Designing a minibinder against a divalent cation tolerance protein

The binder covers a surface formed by two helices, the loops near them and a small patch of strand on the divalent cation tolerance protein of Butyrivibrio sp. INlla16. This surface mixes charged side chains with aromatic and aliphatic ones. All structures here are models, and every gain, loss or lack of effect is a computational estimate, not a measurement.

The target sequence is: MYKIETFIPKESLQVIRQALLEVDAGHIGNYRGCLSYYPVTGVWFSEEGSNPTIGRQGEWSEEPELKVEVNVEDANKDRTVEAIRRFHPYEEPVINVIKLDTGDSAAFKRIKEMETILDTALQKLGAEDIEELKAYQPEIDRLAAYYSSQDWKDDFALDEAGKLPADLKRGVLSEDGIYNMLERYKELLDSID

The 63-residue starting binder is: RKPLTKKEYARRALSYARGDITDEEVEEAYEIAKELIDSDDAEEFNAEFGLAVFALVRRLERQ

The predicted pose of the binder on its target:
């Protein structure tokens, strides 16, 4: 998720809102069109060689503006920046793009880590290497704990909502992927003394 | 900071919809937008001009 910020004269607020709605920026859960804005004072110095329409060369300028903030999903970041630039009244608008540290980022890392454990355990099970499986037991225990955790339920819900990257391997989120591996391991252990 | 002129603003907005926008098309859009606005207040005129250009861009994109 990103936060996108821009600075506009107050009369541009409605056109910027329309541009943001058009690309579905600020869609948060069951709420759409979510944005925040507040007054700021823009301050700048116009140096020699500038071509100011507002202010004069060799002078400080202060102008009232609105700072507009909107959160967007990763897939919508570029469209949102384009929409703002397209309808912004300034030649070179300030548009800040800030990556937010959300729980979704942590979920992607968790799923990838658990998938590595599952794949490794399945490889060792296929080889029937009992000593390597026993040495790997601490990681298998982590995967089993994950399967019974709220984290697994939350990650499963992200997948159902279409919020996981299409290229993220997630066999651990199938209903039976982790369970079937654990049962194979138990059966292999029971087959020996 | 440099605000776009009304014609520069229209050109930027229309050009995102179609990369081959001509000077004649920009002039036409500018005149249409001006005719839609009945305001003596500069801030109100600027707000309405932005919305008028937005509507013209949307119309162009639906062709």
């Amino acid at each position: 998720m990103y936060k996108i910020e821009t600075f506009i004269p107050k009369e541009s607020l409605q056109v910027i809102r329309q541009a943001l709605l058009e690309v579905d920026a600020g869609h948060i859960g069951n709420y759409r069109g979510c944005l925040s804005y507040y007054p700021v004072t823009g301050v700048w110095f116009s140096e020699e060689g500038s071509n100011p329409t507002i202010g004069r060369q060799g002078e400080w300028s202060e102008e009232p503006e609105l700072k507009v903030e909107v959160n967007v999903e990763d897939a919508n970041k570029d469209r949102t920046v384009e929409a703002i630039r397209r309808f912004h009244p300034y030649e070179e608008p300030v548009i800040n793009v800030i990556k937010l540290d959300t729980g979704d980022s942590a979920a992607f890392k968790r799923i990838k880590e658990m998938e590595t454990i599952l794949d490794t355990a399945l490889q060792k099970l296929g080889a029937e290497d009992i000593e390597e499986l026993k040495a790997y037991q601490p990681e298998i225990d982590r995967l089993a704990a994950y399967y019974s955790s709220q984290d697994w339920k939350d990650d499963f819900a992200l997948d159902e909502a279409g919020k996981l990257p299409a290229d993220l391997k997630r066999g651990v989120l199938s209903e039976d992927g982790i369970y079937n591996m654990l049962e194979r391991y138990k059966e292999l252990l029971d087959s020996i003394d | 900071r440099k605000p776009l002129t009304k014609k520069e603003y229209a050109r930027r907005a229309l050009s995102y919809a179609r990369g081959d926008i001509t000077d004649e098309e920009v002039e036409e859009a500018y005149e249409i937008a001006k005719e839609l606005i009945d305001s003596d207040d500069a801030e109100e005129f600027n707000a309405e001009f932005g919305l008028a250009v937005f509507a013209l861009v949307r119309r162009l994109e639906r062709q």

The binder meets the target through its N-terminal loop and its first and third helices. Each trial alters the incumbent, the best design so far, and is compared with it. Changed residues always belong to the binder.

Trial 1 combines L4I, L51M and E61V. L4, in the N-terminal loop, rests on target P89, Y90 and E91 and makes a backbone hydrogen bond with P89. In the third helix, L51 touches target Q14 and V15, and E61 forms a salt bridge with target R86. The predicted effect is negative. I4 keeps the hydrogen bond but packs only on E91, M51 adds Q18, and V61 has no steady partner. Binder R12 and A13 also lose hydrogen bonds to target R85 and R86. Poorer packing and the missing salt bridge may both contribute.

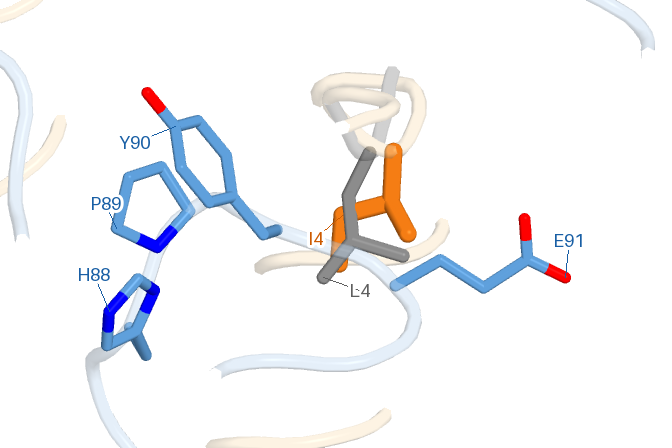
L4I is shown beside target H88, P89, Y90 and E91, with the old side chain gray, the new one orange and the target's residues blue. Only one of the repeated predictions is pictured each time, with dashes for its possible hydrogen bonds; the discussion ignores those that don't recur across predictions.

Trial 2 makes Y9H in the first helix, where the tyrosine lies against target F87, H88 and P89 and hydrogen-bonds to the F87 backbone. The modelled interaction gets much weaker, and the binder cannot be placed reliably. Histidine is probably too short to reproduce both the bond and the packing.

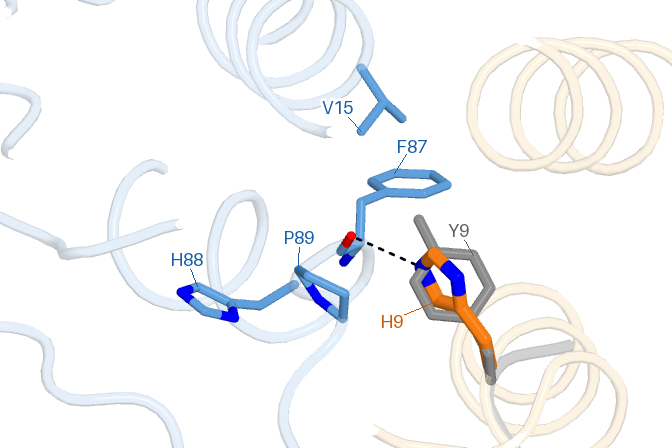
Y9H is shown with target V15, F87, H88 and P89.

Trial 3 tests R1F. The terminal arginine lies on target W44 and Y90 and pairs with E65. The modelled interaction weakens. F1 keeps both aromatic neighbors and reaches V94, but the extra nonpolar contact apparently does not repay the lost salt bridge.

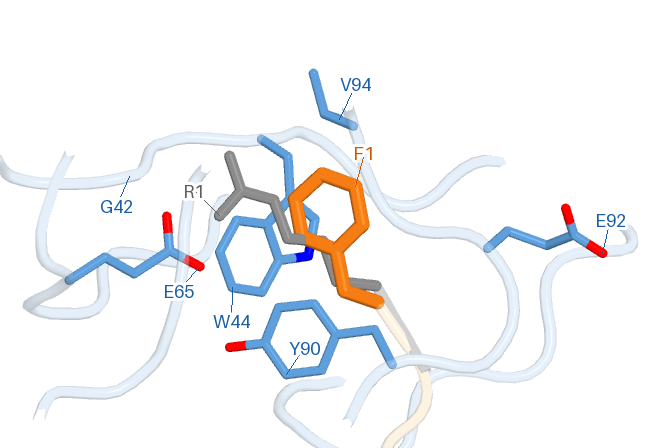
R1F is shown with target G42, W44, E65, Y90, E92 and V94.

Trial 4 pairs L4Y, on the target's P89–E91 loop, with A13I in the first helix. A13 touches target F87, and its backbone hydrogen-bonds to R86. Together they have a negative predicted effect. Y4 keeps the leucine's contacts, but I13 loses the bond to R86, and binder R12 releases the backbone of target Y90 and E91. Binder E8 and D41 also approach like charges on the target. The added bulk may shift the binder, though neither change is isolated.

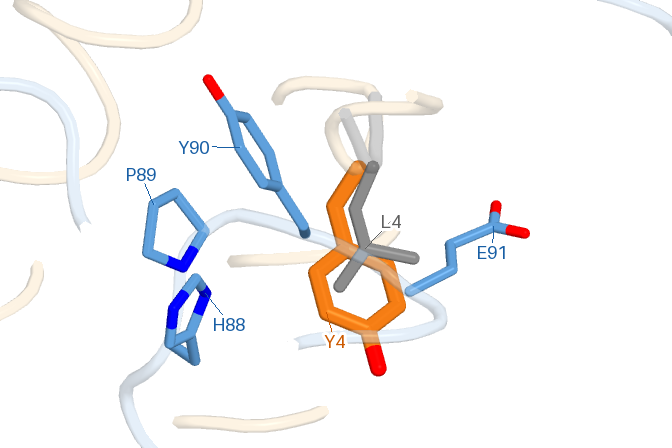
L4Y is shown with target H88, P89, Y90 and E91.

Trial 5 applies R1M and L4F, replacing the arginine paired with target E65 and the leucine on P89, Y90 and E91. The predicted effect is strongly negative, and no dependable complex emerges. Methionine cannot form the salt bridge and phenylalanine may fit the loop poorly, but their shares are unknown.

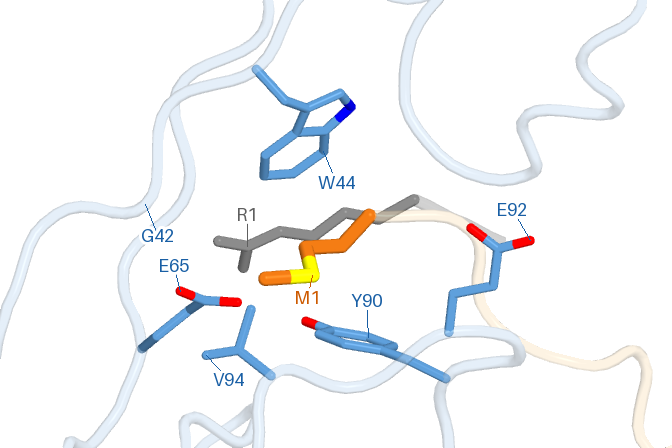
R1M is shown with target G42, W44, E65, Y90, E92 and V94.

Trial 6 shortens that same leucine with L4A. The result is a weaker modelled interaction. A4 retains the backbone bond to target P89 but none of the packing, and binder R12 loses its bond to target E91. The leucine side chain thus seems to matter in its own right.

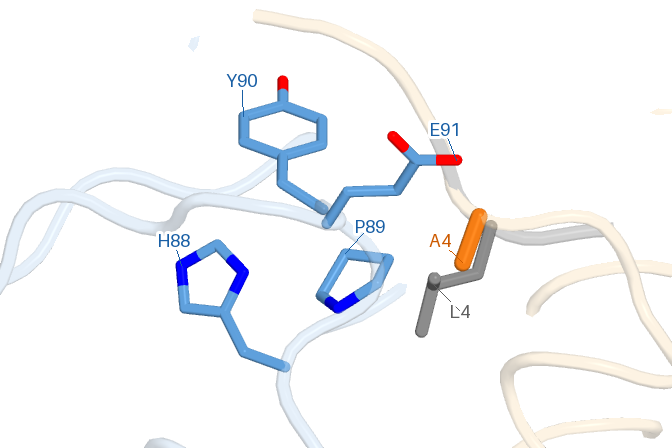
L4A is shown with target H88, P89, Y90 and E91.

Trial 7 brings together R1Y, L51V and R58K. R1 pairs with target E65, L51 covers Q14 and V15, and R58, in the third helix, lies against E22 in a salt bridge. The predicted effect is negative. Y1 gains V94 at the expense of the E65 pairing, and V51 no longer reaches V15. K58 keeps its bridge but sits near the positive target R86. Any of these could be costly.

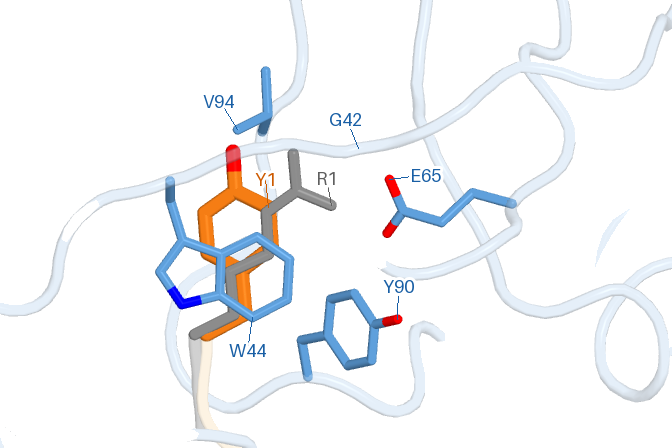
R1Y is shown with target G42, W44, E65, Y90 and V94.

Trial 8 makes R12K and N46L. From the first helix, R12 hydrogen-bonds to the backbone of target R85, Y90 and E91 and leans on R86 and E91. N46, in the third helix, touches target E11. The modelled interaction weakens sharply, leaving the binder's position uncertain. Lysine preserves the charge but lacks arginine's broad fan of hydrogen-bond donors. That is a plausible cause, although N46L may contribute.

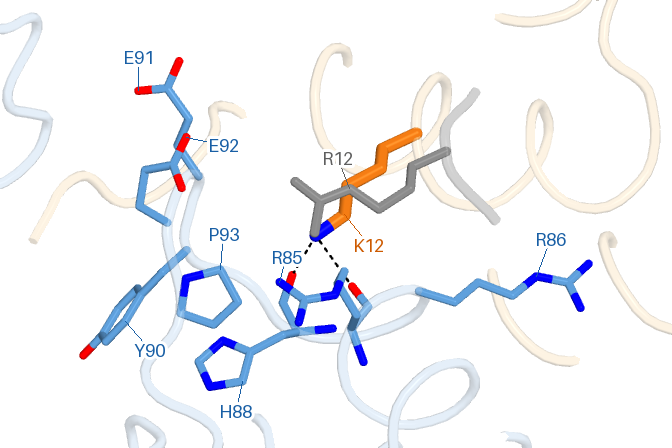
R12K is shown with target R85, R86, H88, Y90, E91, E92 and P93.

Trial 9 combines R12L, L51V and F54Y. R12 holds the target backbone, L51 touches Q14 and V15, and F54, in the third helix, sits among target V15, Q18, A19 and F87. The predicted effect is large and negative, with no trustworthy arrangement to inspect. A leucine side chain cannot make any of R12's hydrogen bonds, but the other changes prevent a firm attribution.

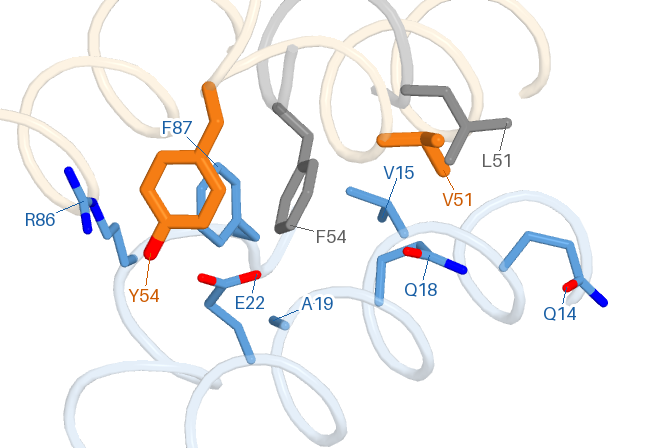
F54Y and L51V are laid onto the earlier design's pose, with target Q14, V15, Q18, A19, E22, R86 and F87.

Trial 10 joins Y16F with L51Y. Y16, in the first helix, rests on target E82 and R86, and L51 on Q14 and V15. The modelled interaction becomes far weaker, and the complex is poorly defined. Removing a hydroxyl beside charged residues could hurt, as could crowding the target helix with a ring.

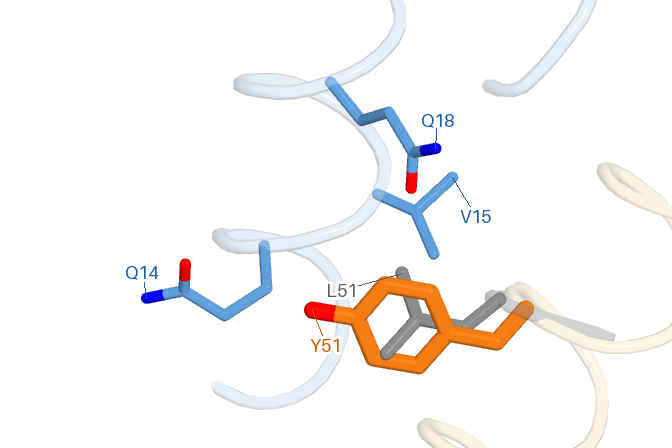
L51Y is shown with target Q14, V15 and Q18.

Trial 11 introduces P3L and R58M. P3, in the N-terminal loop, touches target T53, I54 and Y90, while R58 pairs with E22. The predicted effect is positive, and this design becomes the incumbent. L3 adds packing on P89 and a backbone hydrogen bond to T53, and binder R1 gains backbone bonds with target T53 and I54. M58 touches E22 without a salt bridge, and binder F54 slips off target V15. Replacing proline frees a backbone NH and may let the loop settle closer, though R58M could share the credit.

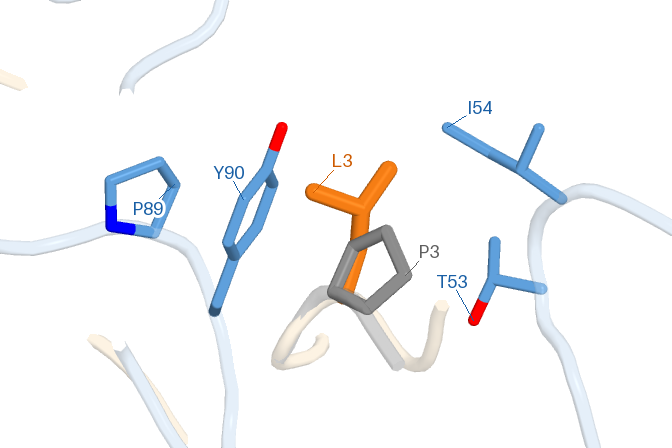
P3L is shown with target T53, I54, P89 and Y90.

Trial 12 applies L3Y to the new leucine, which lies among target T53, I54, P89 and Y90. The modelled interaction gets stronger, so the tyrosine is carried forward. Y3 preserves those contacts and the T53 bond while extending to target P9. Binder K2 now touches target N51, and binder R1 packs on target E65 but gives up its bond with I54. The larger ring probably fills this hollow more completely.

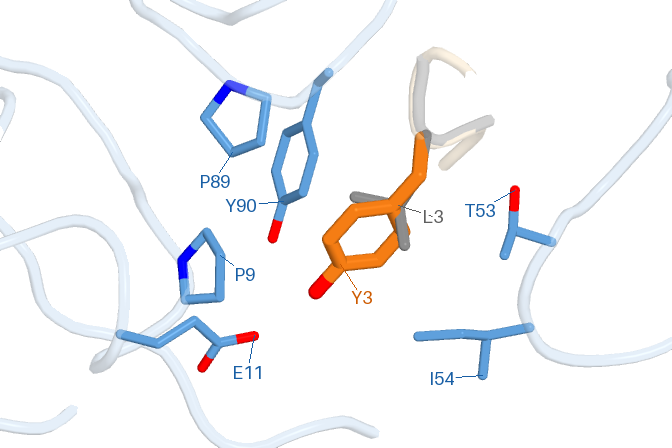
L3Y is shown with target P9, E11, T53, I54, P89 and Y90.

Trial 13 tests E43P in the third helix. E43 pairs with target K10 but also lies near the like-charged E11. The predicted effect is negative. P43 makes no lasting contact, although binder F45 and F54 pick up target P89 and V15. Losing the salt bridge, or distorting the helix, may outweigh any relief from repulsion.

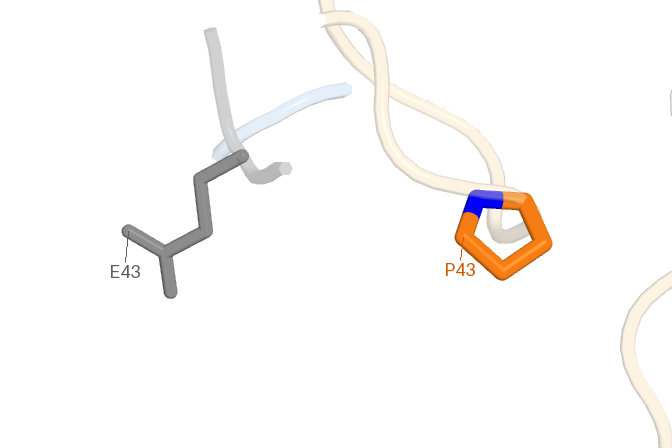
E43P is shown with the old binder laid onto the new pose, and no target residue is near enough to be drawn.

Trial 14 makes L4P, A17P and A47K. L4 lies on target P89, Y90 and E91, A17 in the first helix only grazes R86, and A47 in the third touches E11. The modelled interaction is much weaker. P4, having no backbone NH, loses the bond to P89, along with the packing there. P17 has no steady contact, and K47 touches E11 without forming a salt bridge. Binder R12 loses its packing on target R86 and its bond to E91. The prolines are likely culprits, since they can disturb both loop and helix.

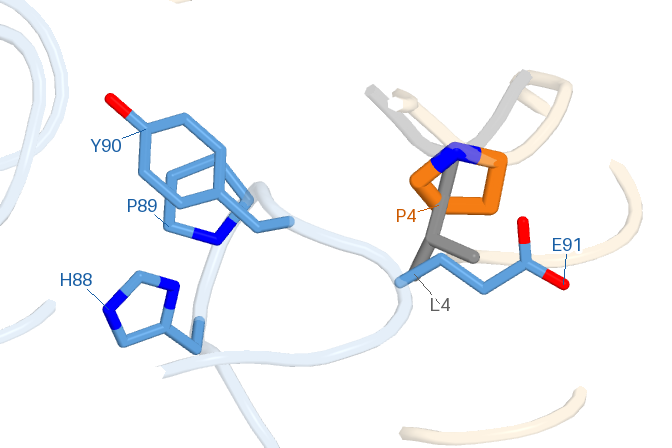
L4P is shown with target H88, P89, Y90 and E91.

Trial 15 combines A10V, G50A and F54K. A10, in the first helix, has no regular target partner. In the third helix, G50 just brushes target V15, and F54 contacts Q18, A19 and F87. The predicted effect is positive, and all three changes are kept. A50 packs on V15, while K54 covers V15, Q18, A19 and F87 and forms a salt bridge with E22. Binder R12 gains a bond to the target H88 backbone. Lysine plausibly suits a nonpolar patch with an acidic rim, offering a hydrocarbon stem and a charged tip. V10 stays clear of the target, so contacts reveal no role for it, and no single change can be credited.

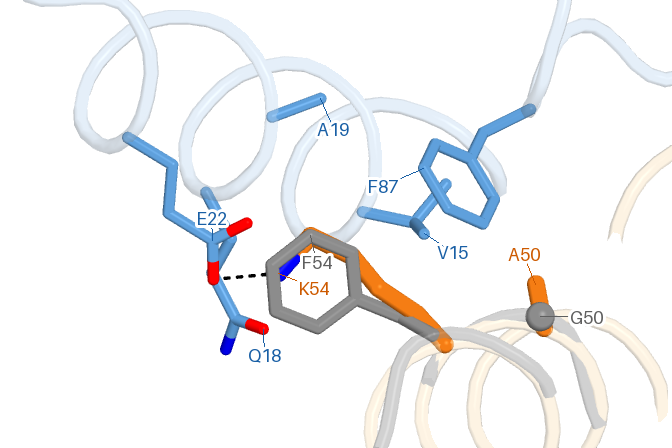
F54K and G50A are shown with target V15, Q18, A19, E22 and F87.

This last incumbent is the best design overall. It carries P3Y, A10V, G50A, F54K and R58M, and its confidently modelled interaction is much stronger than that of the start.

Its sequence is: RKYLTKKEYVRRALSYARGDITDEEVEEAYEIAKELIDSDDAEEFNAEFALAVKALVMRLERQ

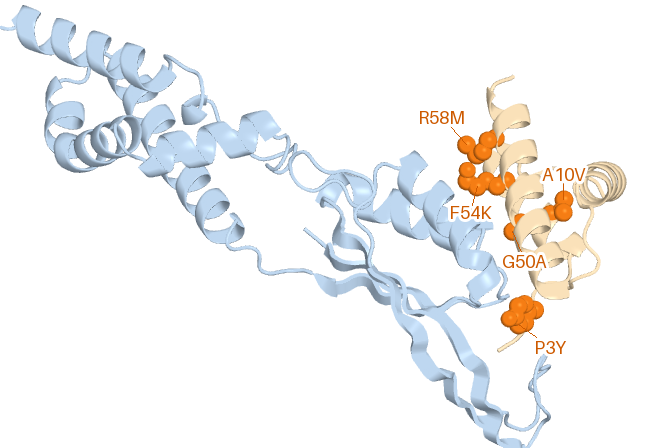
The whole final complex is shown with the target pale blue, the binder pale orange and side chains that differ from the start as orange spheres.

The predictions favor a binder that grips the target's R85–E91 stretch, with tyrosine at binder position 9, leucine at 4 and, on evidence from combined changes, arginine at 12. They favor arginine at 1 beside target E65, and a large aromatic side chain at 3 between target P9, T53, I54, P89 and Y90. In the third helix, glutamate at 43 is preferred opposite target K10. More tentatively, they support alanine at 50 and leucine at 51 over target V15, lysine at 54 reaching E22, and tyrosine at 16 and glutamate at 61 beside R86. They argue against trading the charges at 1 and 43 for uncharged side chains, shrinking the residues at 4 or 9, and placing proline where a backbone hydrogen bond or a helix needs to be preserved.